# Changing a minibinder against a siderophore-interacting protein domain

The target is the siderophore-interacting protein C-terminal domain-containing protein of Mycetocola reblochoni.

Target sequence: MSRDPARRDRRDEGGVGGVPAVERLGIGTGAPGTHRASLIVGSSHDVPAIASVIRGLPDTAHGRVFVEAVSPVQIRTLPAHPGLTVTWLLRGVDGGRPALRKGQRLLFAMNAWLAEWLIEGEPAPFVWAGAGDCPLIDPFLAELTRRLDQMR

Starting binder: MSEFKRRLRRLRELNFEYIDAVEEGDEERAKRALEEIFDIVKPGFKEYLEIEFEKYVEENPDENISLSEWLKKNPGIDKVDFLMEE

The predicted pose of the binder on its target:
């Protein structure tokens, strides 16, 4: 209550595609020359956007790319970046349908990465997310965005 | 059990609680679960990771590696699988 939602609108910028709040936090932090850890997440439908984000990162960037897919046939090649590791997270197939819930494996991957890289006293990580319309991921990203804004 | 594994196990429990709440449409329970998740995650696991890193350095004395470089080489997929395990 009472805290303004416009508190960080002066930091809004669209440097790369994807979820604006998350993109804004990562790009809008304005920490020049700082090697921030990067978390880039999405589904196989986000590959073109993820590729664009990867190409836009400086060579000094480091971090992880997590892409959720149902099965291996959806895996695509992403641009190579010396500081990024790409991990495909498969939902799997059981009885002709996905074995895991949409976003479940991605959620756990984000949790694991953040537990290692969201460090008190360090610059906030750059986070980009393209996994829209996912009931498990969307509220998680909203809370992450809120928490990252508070670190500024 | 190490403190690191205890925190990972608790994080797993909270994530399943969150998932259950979302599946049931229980927005308040989902919000509370998320708050607890981030309360565990936000301080980081740094102290516990430093203990594991010191063991790695002792076992690999010829390698000149920082914690951050070590974390980059450890992809975390085993931790994702641990969080997902039954």
């Amino acid at each position: 209550m009472s805290r303004d939602p416009a508190r960080r609108d002066r930091r809004d910028e669209g440097g790369v595609g994807g979820v604006p709040a998350v993109e804004r936090l990562g790009i809008g932090t304005g920490a020049p020359g700082t090697h921030r850890a990067s978390l880039i997440v999405g589904s196989s439908h986000d590959v073109p956007a993820i590729a664009s984000v990867i190409r836009g990162l400086p060579d000094t960037a480091h971090g992880r790319v997590f892409v959720e897919a149902v099965s291996p046939v959806q895996i695509r090649t992403l641009p190579a970046h010396p500081g990024l590791t790409v991990t495909w997270l498969l939902r799997g197939v059981d009885g002709g349908r996905p074995a895991l819930r949409k976003g479940q494996r991605l959620l756990f991957a984000m949790n694991a990465w953040l537990a290692e890289w969201l460090i008190e006293g360090e610059p906030a990580p750059f986070v980009w997310a393209g996994a829209g319309d996912c009931p498990l991921i969307d509220p998680f990203l909203a809370e992450l965005t809120r928490r990252l804004d508070q670190m500024r | 059990m190490s403190e690191f594994k205890r925190r990972l196990r608790r994080l797993r429990e909270l994530n399943f609680e969150y998932i259950d709440a979302v599946e049931e449409g229980d927005e308040e329970r989902a919000k509370r679960a998320l708050e607890e998740i981030f309360d565990i995650v936000k301080p980081g696991f740094k102290e516990y990771l430093e203990i594991e890193f010191e063991k790695y350095v002792e076992e690999n004395p010829d390698e000149n590696i920082s914690l951050s470089e070590w974390l980059k080489k450890n992809p975390g997929i085993d931790k994702v699988d641990f969080l997902m395990e039954e």

All structures and outcomes here are a model's predictions, plausible but untested by experiment.

## Trial 1: N to F at position 15, E to D at position 23

The template, meaning the best design so far, is the starting binder. In its first helix, N15 rests against the target's L107 and F108 and hydrogen-bonds to N111, while E23 forms a salt bridge with target R101. Do these changes strengthen or weaken the predicted grip?

Result: They weaken it greatly. D23 keeps the bridge, but F15 cannot make the hydrogen bond, and binder L11 and I19 lose contacts. The ring may crowd this spot, though neither change is tested alone.

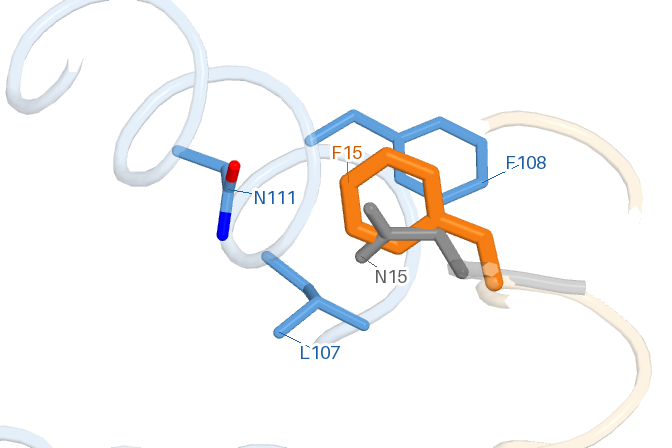
N to F at position 15 beside target L107, F108 and N111, with the old side chain gray, the new one orange and the target blue. These views use one predicted model apiece and draw its polar contacts as dashes; a bond that most other predictions lack is treated as absent in the text.

## Trial 2: E to S at position 35, K to R at position 79

Binder E35, in the second helix, grazes target E143 and R147. Loop residue K79 pairs with target E116. Is predicted binding unchanged?

Result: Essentially, yes, and the template stays. R79 preserves the positive charge and salt bridge. S35 hydrogen-bonds to target R147 without evident benefit.

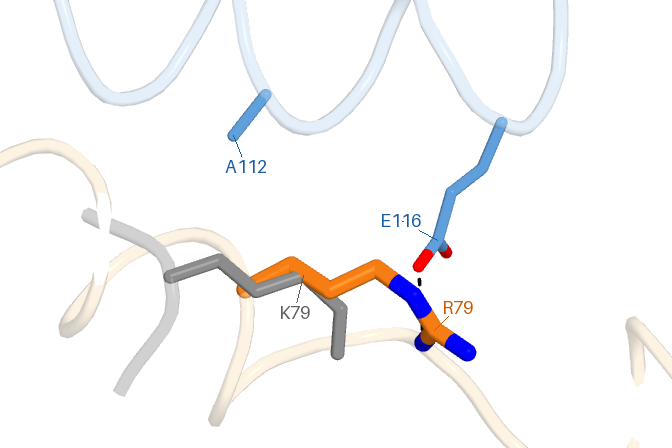
K to R at position 79, with target A112 and E116.

## Trial 3: V to M at position 22, E to F at position 23

Binder V22 lies against target P135 and L136, and E23 pairs with R101. Is this variant a predicted gain or loss?

Result: Seemingly a loss. M22 trades target P135 for P139. F23 touches R101 but cannot balance its charge, and binder D81 loses its bridge to target R105. The missing charge pairs may explain the decline.

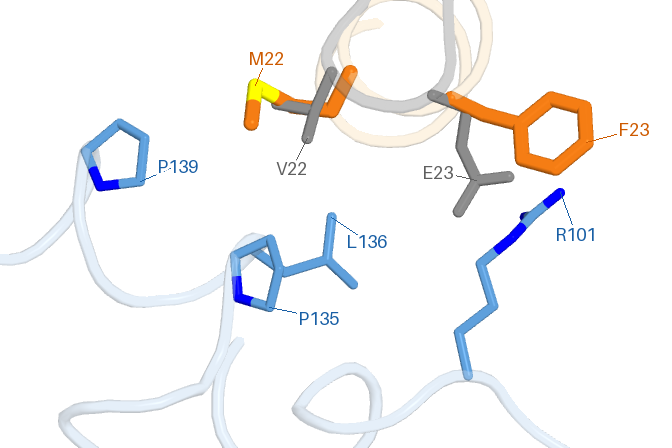
V to M at position 22 and E to F at position 23, with target R101, P135, L136 and P139.

## Trial 4: R to L at position 12, N to A at position 15, G to I at position 44

Binder R12 brushes target F108, N15 bonds to N111, and loop residue G44 has no lasting contact. Does the modelled grip tighten or loosen?

Result: It loosens sharply, and the binder cannot be placed reliably. Alanine may underfill position 15, or isoleucine may strain a loop that needs glycine's flexibility.

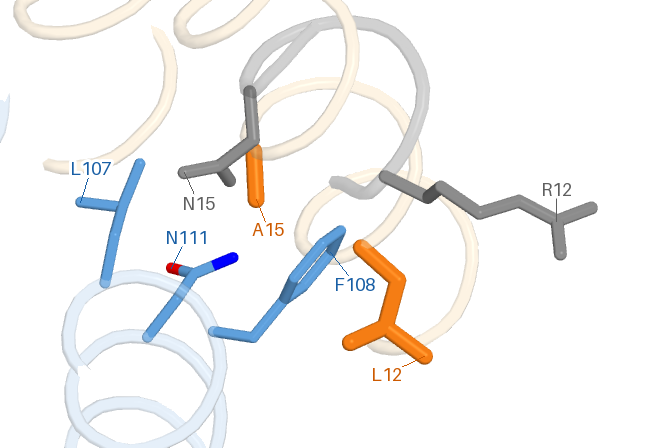
N to A at position 15 and R to L at position 12, with target L107, F108 and N111.

## Trial 5: I to F at position 19, K to L at position 79

Binder I19 nestles among target R101, Q104, L107, F108 and L136, while K79 bridges to E116. Does expected binding stay level?

Result: Yes, roughly, so the template is retained. F19 leaves target F108 and reaches G103 and I137. The salt bridge at position 79 and binder N15's hydrogen bond disappear, suggesting that they are dispensable or that new contacts compensate.

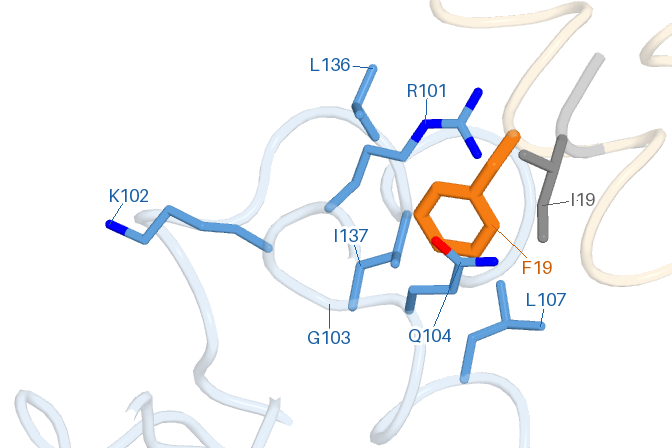
I to F at position 19, with target R101, G103, Q104, L107, L136 and I137.

## Trial 6: F to T at position 38, D to P at position 39

In the second helix, binder F38 sits against target F140, E143, L144 and R147, and D39 pairs with R147. Is a gain or a loss expected?

Result: Seemingly a heavy loss, with no dependable binding arrangement. Threonine probably covers too little of this partly hydrophobic patch, while proline removes a charge and may distort the helix.

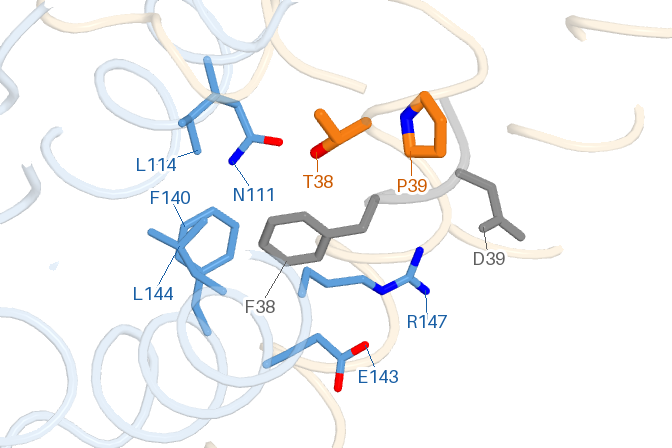
F to T at position 38 and D to P at position 39, overlaid on the template's pose near target F140, E143, L144 and R147.

## Trial 7: N to V at position 15, F to E at position 16, V to I at position 41

Binder N15 meets target L107, F108 and N111, F16 touches F108, and loop residue V41 touches L114. Is the predicted grip stronger or weaker?

Result: Neither, and the template stands. V15 keeps the same neighbours without a hydrogen bond, E16 still meets target F108, and I41 adds N111 and L118. Valine is near asparagine in size, so fit may matter more than polarity at position 15.

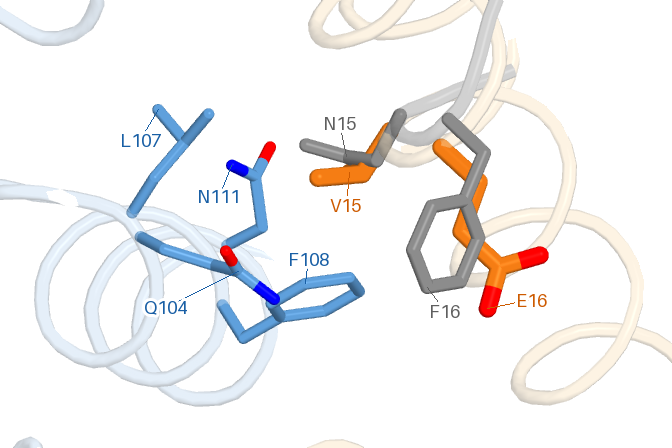
N to V at position 15 and F to E at position 16, with target Q104, L107, F108 and N111.

## Trial 8: E to K at position 23, L to R at position 34

Binder E23 pairs with target R101, and L34, in the second helix, contacts P139, F140 and E143. Is computed binding unaffected?

Result: No, it falls steeply, and the binder shifts. K23 only skims target R101, probably repelled by it. R34 loses E143 and brings a charge against the nonpolar P139 and F140, another likely cost.

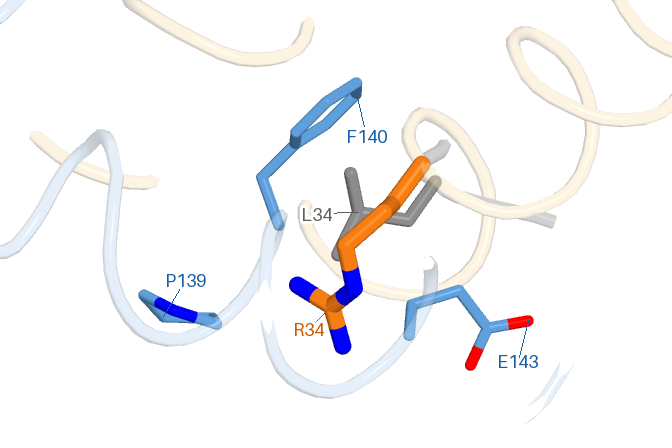
L to R at position 34, with target P139, F140 and E143.

## Trial 9: F to Y at position 38, I to M at position 77, K to L at position 79

Binder F38 occupies the patch around target F140, loop residue I77 grazes T87, and K79 pairs with E116. Does the model suggest a gain or a loss?

Result: A loss. Y38 keeps its neighbours and hydrogen-bonds to the backbone of target F140, but M77 and L79 make no lasting contact, and binder D81's bridge to target R105 goes. A loosened loop could be responsible, although leucine at position 79 is tolerated in trial 5.

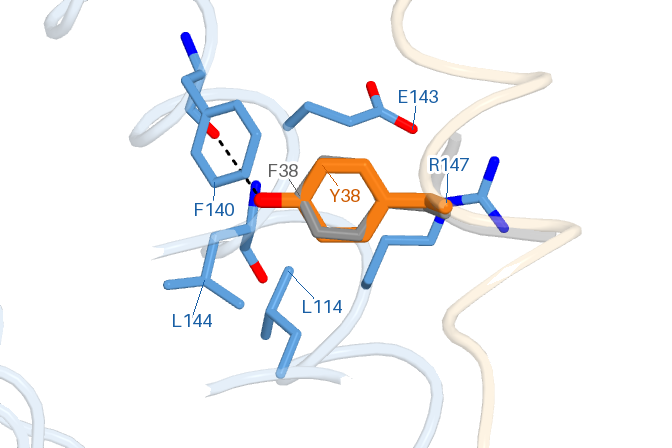
F to Y at position 38, with target F140, E143, L144 and R147.

## Trial 10: F to W at position 45, P to F at position 75, K to E at position 79

Binder F45, in the third helix, touches target A115. P75, in the fourth, brushes R64, and K79 pairs with E116. Do the changes help or hurt the predicted grip?

Result: They hurt it badly, leaving the binder's placement uncertain. E79 would face target E116 with a like charge, and the larger rings may not fit.

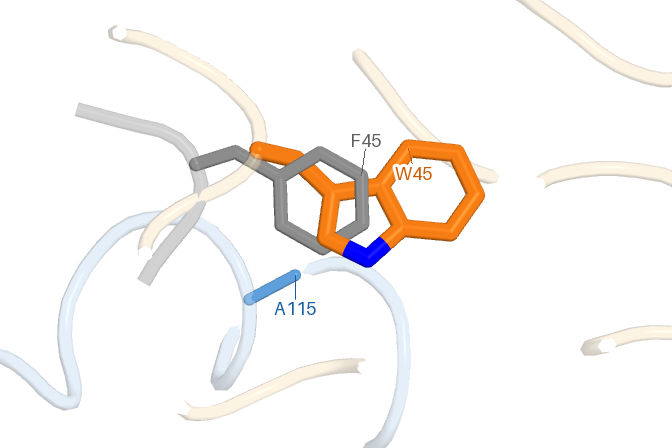
F to W at position 45, with target A115.

## Trial 11: N to Y at position 15, F to M at position 45, M to L at position 84

Binder N15 bonds to target N111, and F45 meets A115. M84, in a strand, lies against target L100, Q104, R105 and F108. Does predicted binding hold steady?

Result: No, it drops greatly, and no trustworthy complex emerges. As in trial 1, a ring at position 15 may be too bulky, but the other changes could contribute.

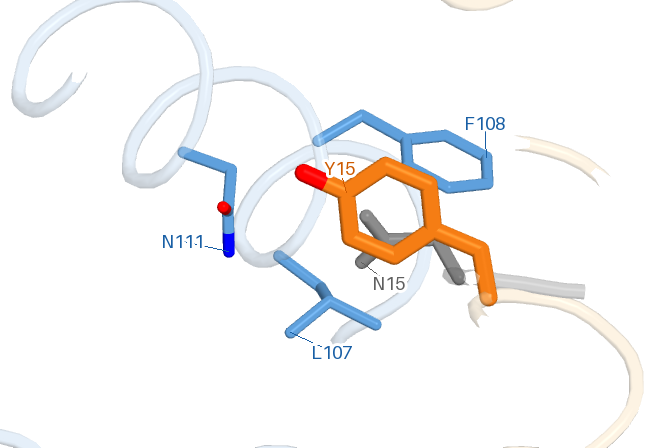
N to Y at position 15, with target L107, F108 and N111.

## Trial 12: L to I at position 11, K to W at position 42, S to N at position 68

Binder L11 (first helix) touches target N111, K42 (loop) touches L118, and S68 (fourth helix) skims W117. Is this a computed gain or loss?

Result: Seemingly a large loss, without a settled binding mode. Tryptophan may crowd the loop, but there are no reliable contacts to show the cause.

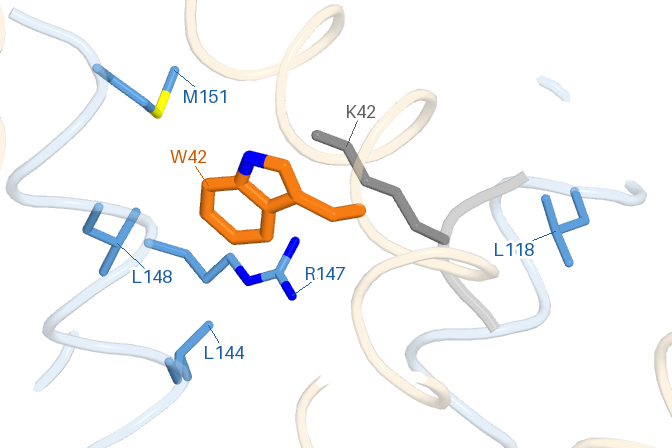
K to W at position 42, with target L118, L144, R147, L148 and M151.

## Trial 13: L to Y at position 11, V to Q at position 22, L to W at position 83

Binder L11 meets target N111, V22 meets P135 and L136, and strand residue L83 meets F108 and A112. Does the expected grip grow or fade?

Result: It fades markedly. Y11 adds target A115, but Q22 loses P135 and W83 loses A112. Polar glutamine and bulky tryptophan may fit these nonpolar spots poorly.

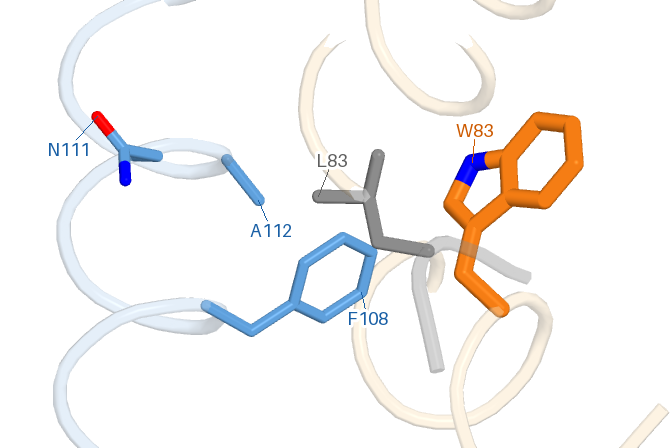
L to W at position 83, with target F108, N111 and A112.

## Trial 14: K to R at position 46, P to L at position 75, E to Q at position 86

Binder K46, in the third helix, grazes target I119 and E122. P75 brushes target R64, and terminal E86 has no lasting partner. Is modelled binding unchanged?

Result: No, it rises, and this variant becomes the template. R46 forms a salt bridge and a backbone hydrogen bond with target E116. L75 meets A112, while Q86 touches T77 and bonds to L78's backbone. The binder shifts, so its Y18 bonds to target F140's backbone and its D20 pairs with target R101. Turning marginal positions into contacts probably helps, though no change is isolated.

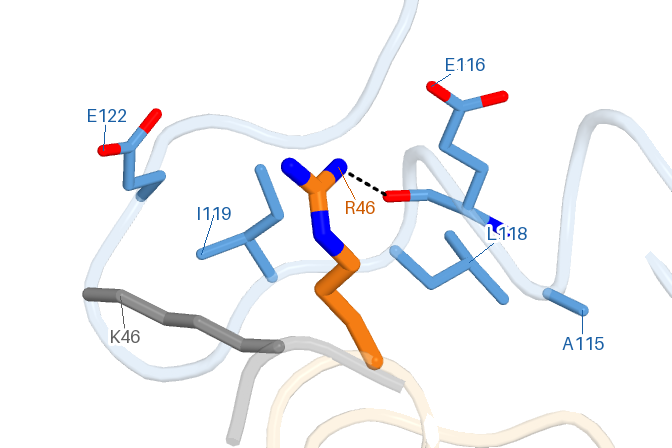
K to R at position 46, with target A115, E116, L118, I119 and E122.

## Trial 15: F to P at position 38, R to L at position 46

In the new template, F38 still covers the patch around target F140, and R46 holds target E116. Is a gain or a loss predicted?

Result: Seemingly a severe loss, with the binder's position left in doubt. Proline removes the ring and may disrupt the helix, while leucine cannot form a salt bridge. Either could explain it.

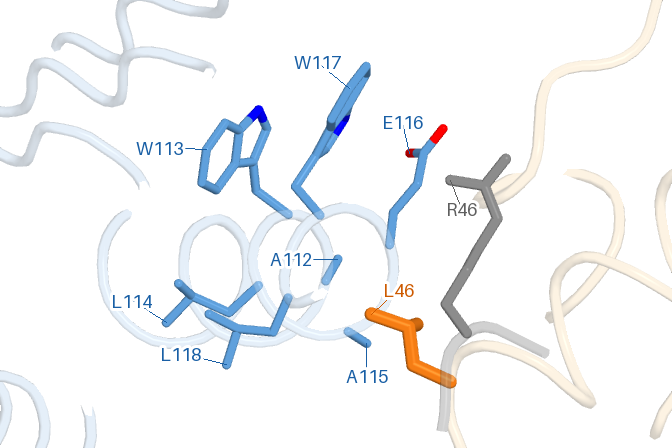
R to L at position 46, overlaid on the template's pose near target A115, E116 and L118.

## Trial 16: K to F at position 72, E to R at position 85

Binder K72, in the fourth helix, now sits near the similarly charged target R64. Strand residue E85 makes no lasting contact. Do the changes strengthen or weaken the predicted grip?

Result: They strengthen it, and both are kept. F72 settles against target F108 and A109, while R85 only brushes V86. Replacing repulsion with hydrophobic contact is the likeliest explanation, although R85 may contribute.

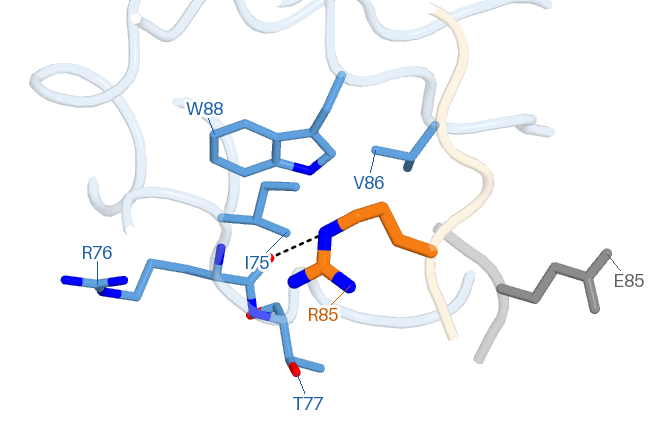
E to R at position 85, with target I75, T77, V86 and W88.

## What this target wants

The best design combines the changes from trials 14 and 16, and is predicted to bind far better than the start.

Final binder: MSEFKRRLRRLRELNFEYIDAVEEGDEERAKRALEEIFDIVKPGFREYLEIEFEKYVEENPDENISLSEWLFKNLGIDKVDFLMRQ

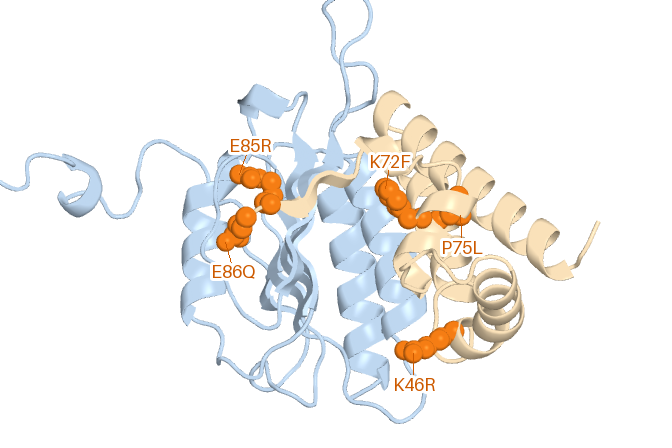
The final complex, with the target pale blue, the binder pale orange and the changed side chains as orange spheres.

The predictions favor hydrophobic cover for two target surfaces. Binder F16, I19, F72, L75 and I77 gather around target L107 and F108, while Y18, V22, L34 and F38 cover the stretch from target P135 to L144. Position 15 appears to need a modest side chain, such as N or V.

Around these surfaces, the predictions favor complementary charges: binder D20 and E23 for target R101, D39 for R147, D81 for R105, and R46 for E116. Binder Q86 adds a hydrogen bond to target L78's backbone.

Since changes always come in groups, the cautions are inferences. Avoid rings at position 15, charge at 34, small residues at 38, proline at 38 or 39, and like charges facing target R64, R101 or E116.